# Variants of a minibinder against phosphoribosyl-ATP diphosphatase

The target was phosphoribosyl-ATP diphosphatase. Its binding site consisted of helices bearing many acidic side chains and several hydrophobic ones, together with a neighbouring loop.

Target sequence: MNPIVKALLEFNQAFEIPKLDNPGLGTDELIELRIKLLTEEVEEYAEAARNGDMVEILDALADIGYILAGTIINHGMQDIYDDAFNEVHRSNMAKLVNGKVIRREDGKVLKPKGWQPPQLAQFLEE

Starting binder, 81 residues: QSPERRAIRKGLRRQAADVVNAALVQDDLNGGGPIDERVAAIRRLAAKVLPLMSPENRRDFTAALEADIQLLRDSAADKAQ

Structure prediction before any mutation:
């Protein structure tokens, strides 16, 4: 399990905070709350980065991770998130040919024949 | 503009969001209810933590909580359109 998600689950369990057991959309109100939290923290990162404040950059990045984990848990995705992340990673790494990226003259990464995008639907309950 | 106070305020905003989030997840698990009942549940949960705070922290937490409640009310009003 991703360490950030694990930390949030441990916190929620210790404080008896409820969670979804299965993947789900959640309520619109929960979605809007998470959108607000993510937006605000990205803006705090941007301010810290533009000011060159390394401590605040690190703080903002850690907080984004905390908010991300809470959002994963709100959607009941805690048990499938690592598999989804690894499938995204597989797709990205599959662009290598003999351990190297193949590029066009404009610098764009070319995908080898047979490359597949991330296949995430399989992780959701049917 | 104390770095310590800025960090405390950020923590209080996070704590307020956590209270709102917990109440909304519980409401969802119970089948959902009208916006006024959800807000009442949020306030009942917040009432358990408010007495543990200093007057200054209570003020900052409450301001953050009310901003989050207003977000929920605005969302509910948009869906009523």
């Amino acid at each position: 399990m991703n360490p950030i998600v694990k930390a949030l689950l441990e916190f929620n369990q210790a404080f008896e905070i409820p969670k979804l057991d299965n993947p789900g959309l959640g309520t619109d109100e929960l979605i809007e709350l998470r959108i607000k939290l993510l937006t605000e923290e990205v803006e705090e990162y941007a301010e810290a980065a533009r000011n060159g404040d390394m401590v605040e950059i690190l703080d903002a990045l850690a907080d984004i991770g905390y908010i991300l984990a809470g959002t994963i848990i709100n959607h009941g995705m805690q048990d499938i998130y690592d598999d989804a992340f690894n499938e995204v990673h597989r797709s990205n790494m599959a662009k290598l040919v003999n351990g190297k990226v193949i590029r066009r003259e404009d610098g764009k990464v070319l995908k080898p024949k047979g490359w597949q995008p991330p296949q995430l639907a399989q992780f959701l309950e049917e | 503009q104390s770095p310590e106070r800025r960090a405390i305020r950020k923590g209080l905003r996070r704590q307020a969001a956590d209270v709102v989030n917990a109440a909304l997840v519980q409401d969802d698990l119970n089948g959902g209810g009208p916006i006024d009942e959800r807000v009442a549940a949020i306030r009942r949960l917040a009432a358990k933590v408010l007495p543990l705070m200093s007057p200054e922290n209570r003020r900052d937490f409450t301001a953050a909580l009310e901003a989050d409640i207003q977000l929920l009310r605005d969302s509910a009003a948009d869906k009523a359109q």

All structures and effects described here were computed, and none was confirmed by experiment. Every substitution was made in the binder and compared with the parent sequence, meaning the best design up to that step.

## Helix 1 and the rim of the site

The first step was D28L. The binder's Asp28, near the end of helix 1, rested against Thr27 in the target's loop. The variant scored below the parent sequence. It could not be placed reliably on the target, so there were no contacts to explain the loss.

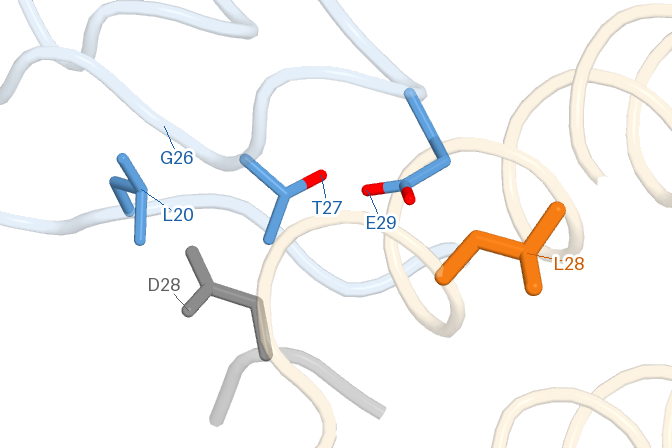
D28L laid onto the parent's pose, with the old side chain gray, the new one orange and target Leu20, Gly26, Thr27 and Glu29 blue. Throughout, dashed lines are the polar contacts of just the one model drawn; the text counts only contacts that most of the models share.

R14P replaced an arginine that formed a salt bridge with target Asp63 and lay against Ile67. Predicted binding was reduced, and the binding mode became uncertain. Proline lacks both the charge and a backbone amide hydrogen, so it may have disturbed the helix as well as the ion pair.

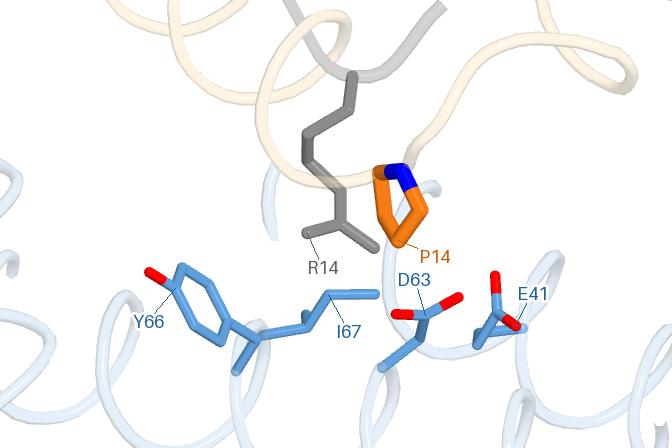
R14P with target Glu41, Asp63, Tyr66 and Ile67.

Q26Y altered a glutamine that touched target Pro18. Predicted binding was essentially unchanged, and the parent sequence stayed. The tyrosine kept that contact and added a hydrogen bond to the backbone of target Glu16, which perhaps only replaced one made by water.

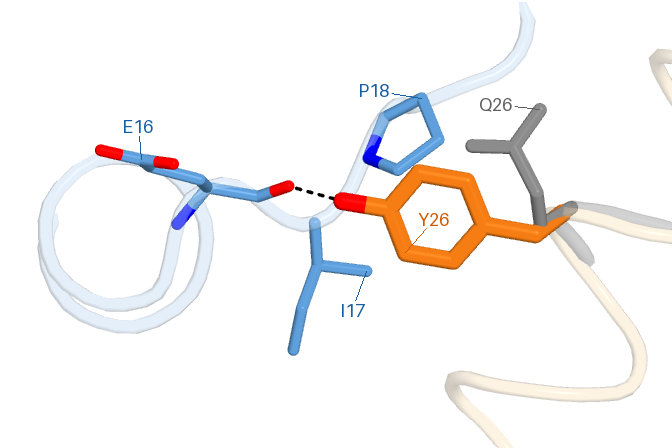
Q26Y beside target Glu16, Ile17 and Pro18.

L24F enlarged a leucine seated against target Glu29 and Leu30. The modelled interface deteriorated sharply, and no dependable placement emerged. The space may have been too tight for a rigid aromatic ring.

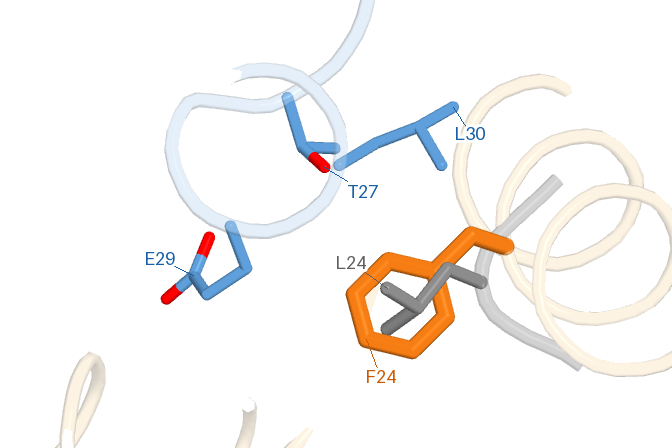
L24F near target Thr27, Glu29 and Leu30.

The next step combined L71M and A76K on helix 3, where Leu71 lay against target Lys36 and Ala76 grazed target Glu29. The pair scored level with the parent sequence and was not kept. Methionine reached target Leu33 as well as Lys36, and lysine paired with Glu29, but their separate effects could not be told apart.

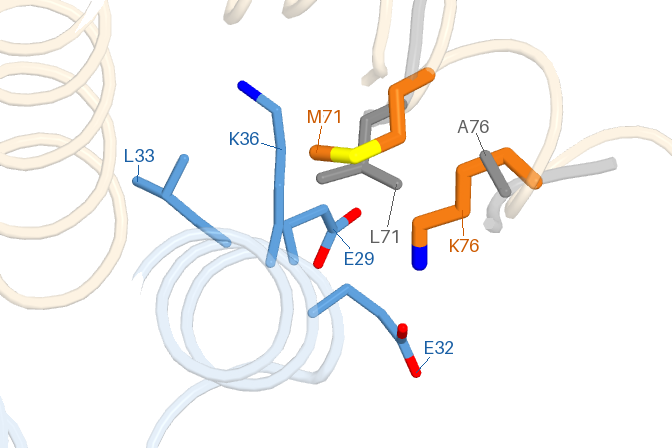
L71M and A76K with target Glu29, Glu32, Leu33 and Lys36.

L29W exchanged a helix 1 leucine that leaned on target Pro18. The substitution was expected to hurt. With no trustworthy arrangement of the complex, excess bulk beside the loop was only a possible cause.

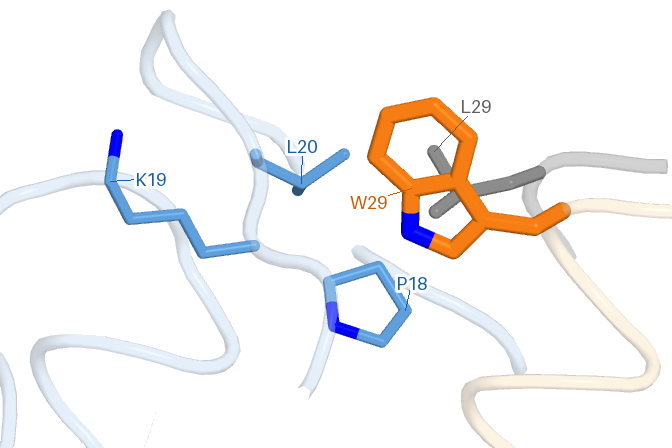
L29W beside target Pro18, Lys19 and Leu20.

## Helix 3 and the charged contacts

S75V changed a helix 3 serine that only brushed target Glu32. The variant scored far above the starting design and became the parent sequence. Valine settled against target Asp28, Glu29 and Glu32, probably covering the carbon portions of their side chains, which offer nonpolar surface despite their charged tips. Elsewhere, binder Arg13 switched from target Glu44 to Glu40, coming near the like charge of Lys36.

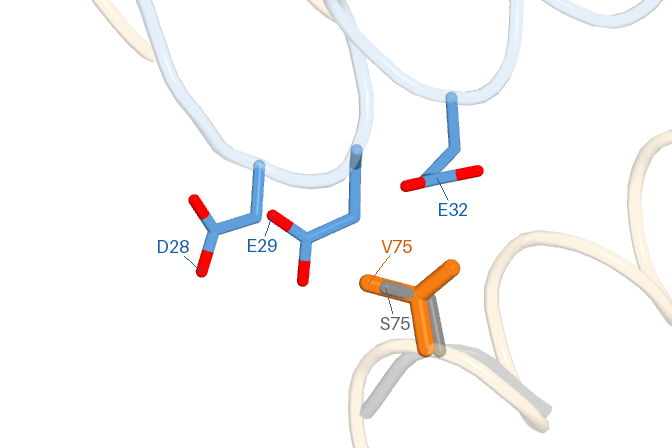
S75V with target Asp28, Glu29 and Glu32.

A67E and D78R came together. Binder Ala67 had marginal contact with target Lys36, and Asp78 had no consistent partner. Predicted binding was about the same, so neither was carried forward. Glu67 only skimmed target Lys36, as Arg78 did target Glu32, suggesting that the complementary charges were too loosely engaged to matter in this variant.

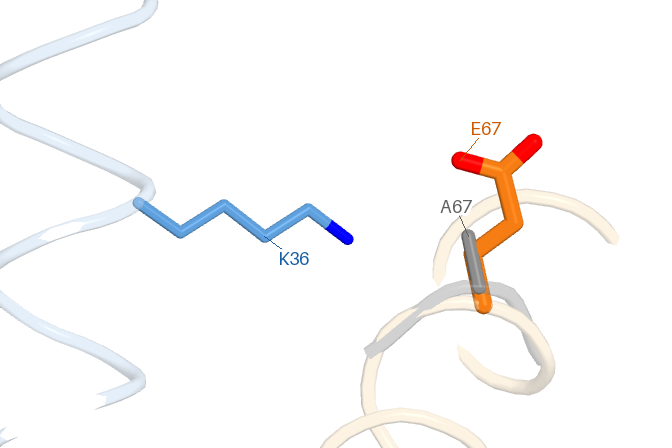
A67E opposite target Lys36.

R14K shortened the helix 1 side chain that paired with target Asp63. Predicted binding was reduced. Lysine preserved the salt bridge, but binder Arg13 lost target Glu40 and binder Ala22 lost target Ile17. Arginine's reach and broad guanidinium group apparently supplied something beyond charge.

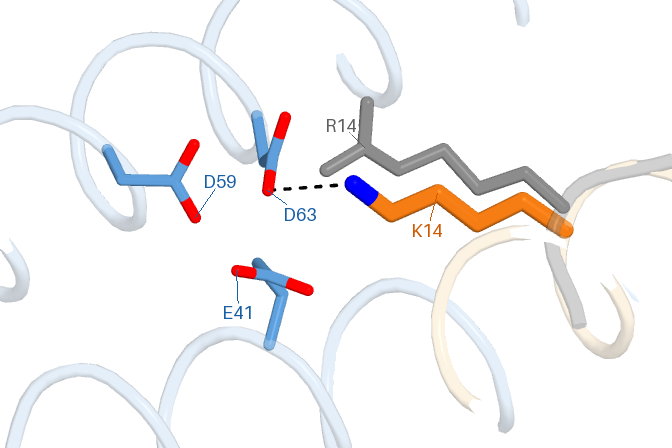
R14K among target Glu41, Asp59 and Asp63.

K79R made the reverse exchange on helix 3, at a lysine that lay along target Asp28 and formed a salt bridge with Glu29. It scored below the parent sequence. Arginine paired with target Asp28 instead, and the bridge from binder Arg13 to target Glu40 disappeared, so the bulkier head may have shifted the fit.

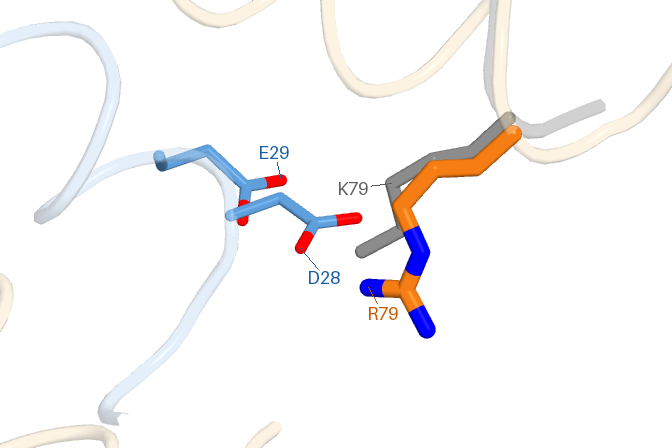
K79R beside target Asp28 and Glu29.

L71Y replaced the leucine now resting on target Glu32 and Lys36. Predicted binding was greatly reduced. Tyrosine retained both contacts and hydrogen bonded to Glu32, including its backbone, yet binder Gln26 left target Pro18 and binder Arg13 returned to target Glu44. The stiff ring may have displaced the binder where the flexible methionine tried earlier could adapt.

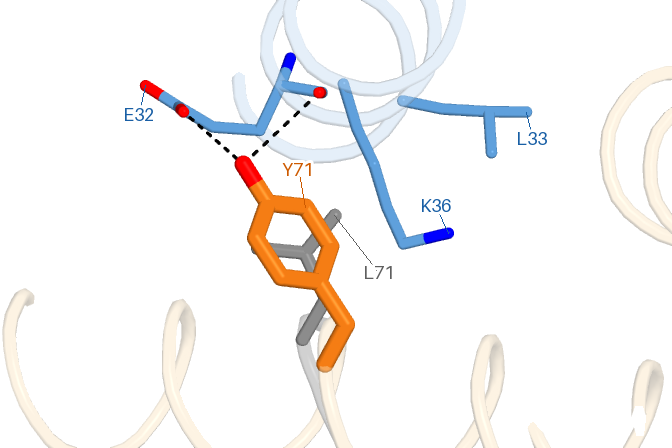
L71Y with target Glu32, Leu33 and Lys36.

D68L removed an aspartate that touched target Leu33 and formed an ion pair with Lys36. The modelled interface deteriorated. Leucine contacted both residues but could not balance the lysine's charge, a likely cost. Binder Val20 also parted from target Leu33, and binder Leu71 from target Glu32.

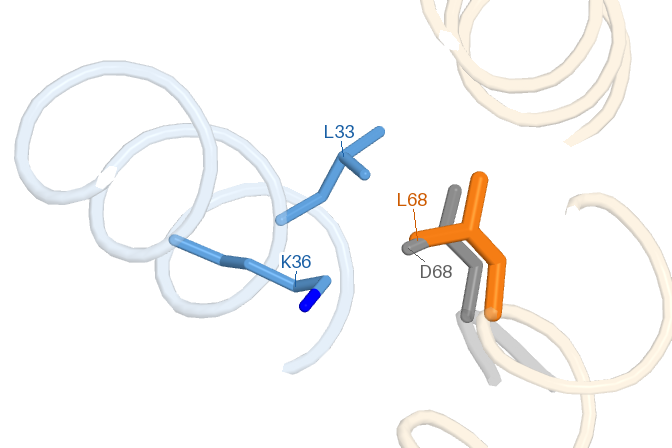
D68L next to target Leu33 and Lys36.

## The centre of the site and its flanks

N21Y changed a central helix 1 asparagine that lay against target Leu33 and hydrogen bonded to Arg34 and Asn74. The variant scored far below the parent sequence. Tyrosine touched target Ile17, Leu30 and Asn74 and bonded to the Pro18 backbone, while binder Gln26, Asp28 and Leu29 lost loop contacts. The ring seemed to sacrifice well-matched hydrogen bonds and lever the helix end away.

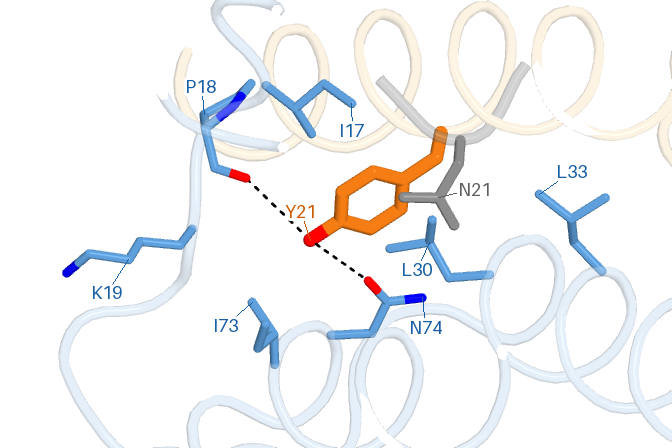
N21Y with target Ile17, Pro18, Leu30, Leu33 and Asn74.

A67W put tryptophan in place of the alanine just within reach of target Lys36. This was expected to hurt. The indole lay against the lysine, but binder Leu71 lost target Glu32 and binder Arg13 moved to target Glu44, possibly because the bulk unsettled the neighbouring packing.

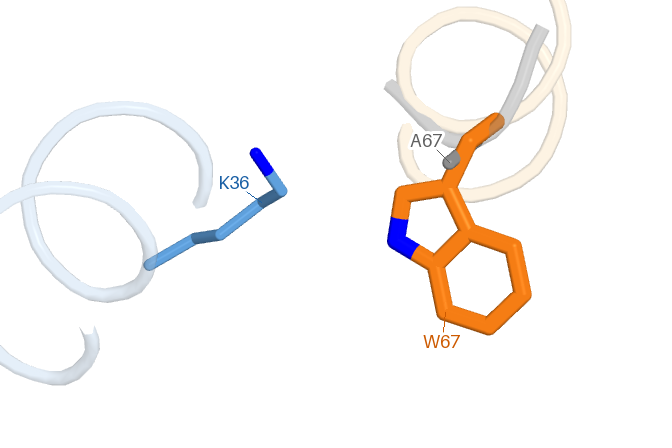
A67W beside target Lys36.

R6V replaced an arginine near the start of helix 1 that paired with target Glu47. Predicted binding was strongly reduced. Valine found no lasting partner, and binder Arg13 again traded target Glu40 for Glu44. Even this outlying positive charge probably helped hold the helix along the acidic surface.

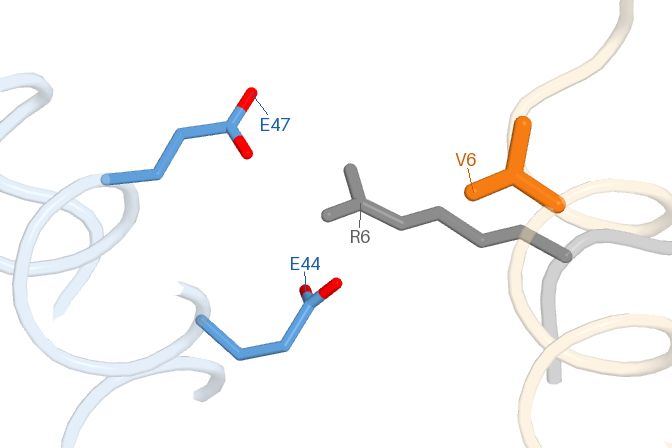
R6V with target Glu44 and Glu47.

R38K and A67E were made in one step. Arg38, on binder helix 2, formed a salt bridge with target Glu29, while Ala67 scarcely reached target Lys36. The modelled interface improved, and both substitutions entered the parent sequence. Lys38 touched Glu29 without the bridge, Glu67 now paired with Lys36, and binder Lys10 and Leu24 gained target Glu44 and Leu33, respectively. The new ion pairs may have contributed, but neither substitution was tested alone.

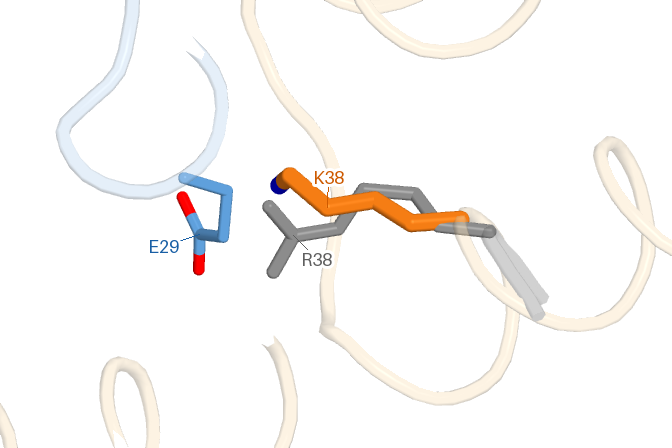
R38K beside target Glu29.

## Along the target's loop

A22D and E67N changed an alanine lying against target Ile17 and the glutamate paired with target Lys36. The variant scored below the parent sequence. Asp22 still touched Ile17, placing a charge against a hydrophobic side chain, while Asn67 could not keep the salt bridge. Either change could have been responsible.

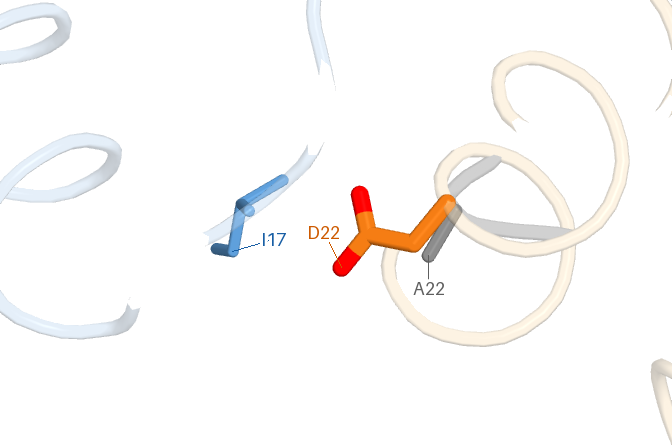
A22D next to target Ile17.

D28Y replaced the binder aspartate that now rested on target Gly26 and Thr27. Predicted binding was improved, and the substitution was kept. Tyrosine held both contacts and extended to target Leu20, so its flat ring plausibly covered more of the loop. Leucine had scored below aspartate here, though in an earlier parent sequence, which suggested that shape and reach counted for more than hydrophobicity alone.

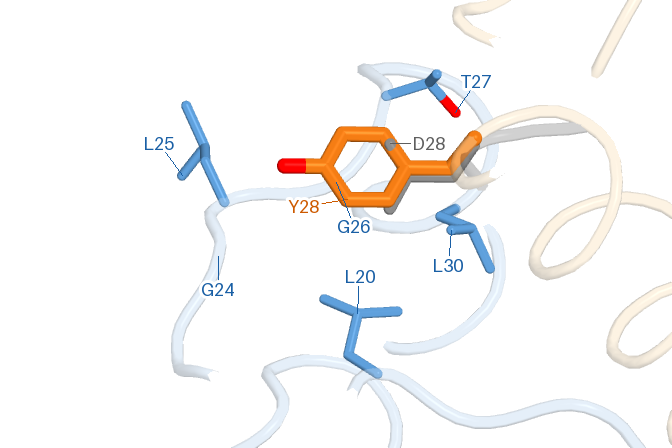
D28Y with target Leu20, Gly26, Thr27 and neighbouring residues.

## The interface as a whole

The best design carried D28Y, R38K, A67E and S75V. It scored far above the start, and its interface was predicted with confidence.

Final sequence: QSPERRAIRKGLRRQAADVVNAALVQDYLNGGGPIDEKVAAIRRLAAKVLPLMSPENRRDFTAALEEDIQLLRDVAADKAQ

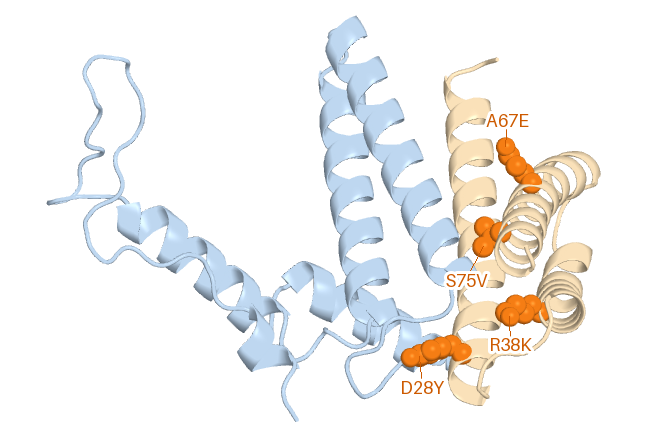
The final complex, with the target pale blue, the binder pale orange and the side chains that differ from the start as orange spheres.

The predictions favored a binder whose first helix presented positive charge to the target's acidic patch, through Arg6, Lys10, Arg13 and Arg14, with arginine preferred to lysine at position 14. Farther along, they favored a compact, hydrogen-bonding Asn21, an aliphatic Leu24 and an aromatic Tyr28 over the target's loop. On helix 3, the small nonpolar Val75 gave the one large modelled gain, flanked by Leu71 and Lys79. Acidic side chains at binder positions 67 and 68 suited target Lys36, although Glu67 was predicted to help only alongside Lys38.

The changes to avoid, by these predictions, were large rings at binder positions 21, 24, 29, 67 and 71, leucine at 28, arginine at 79, and loss of charge at 6, 14 or 68. Added contacts were a poor guide by themselves, since several variants that gained them lost others elsewhere and scored below their parent sequence.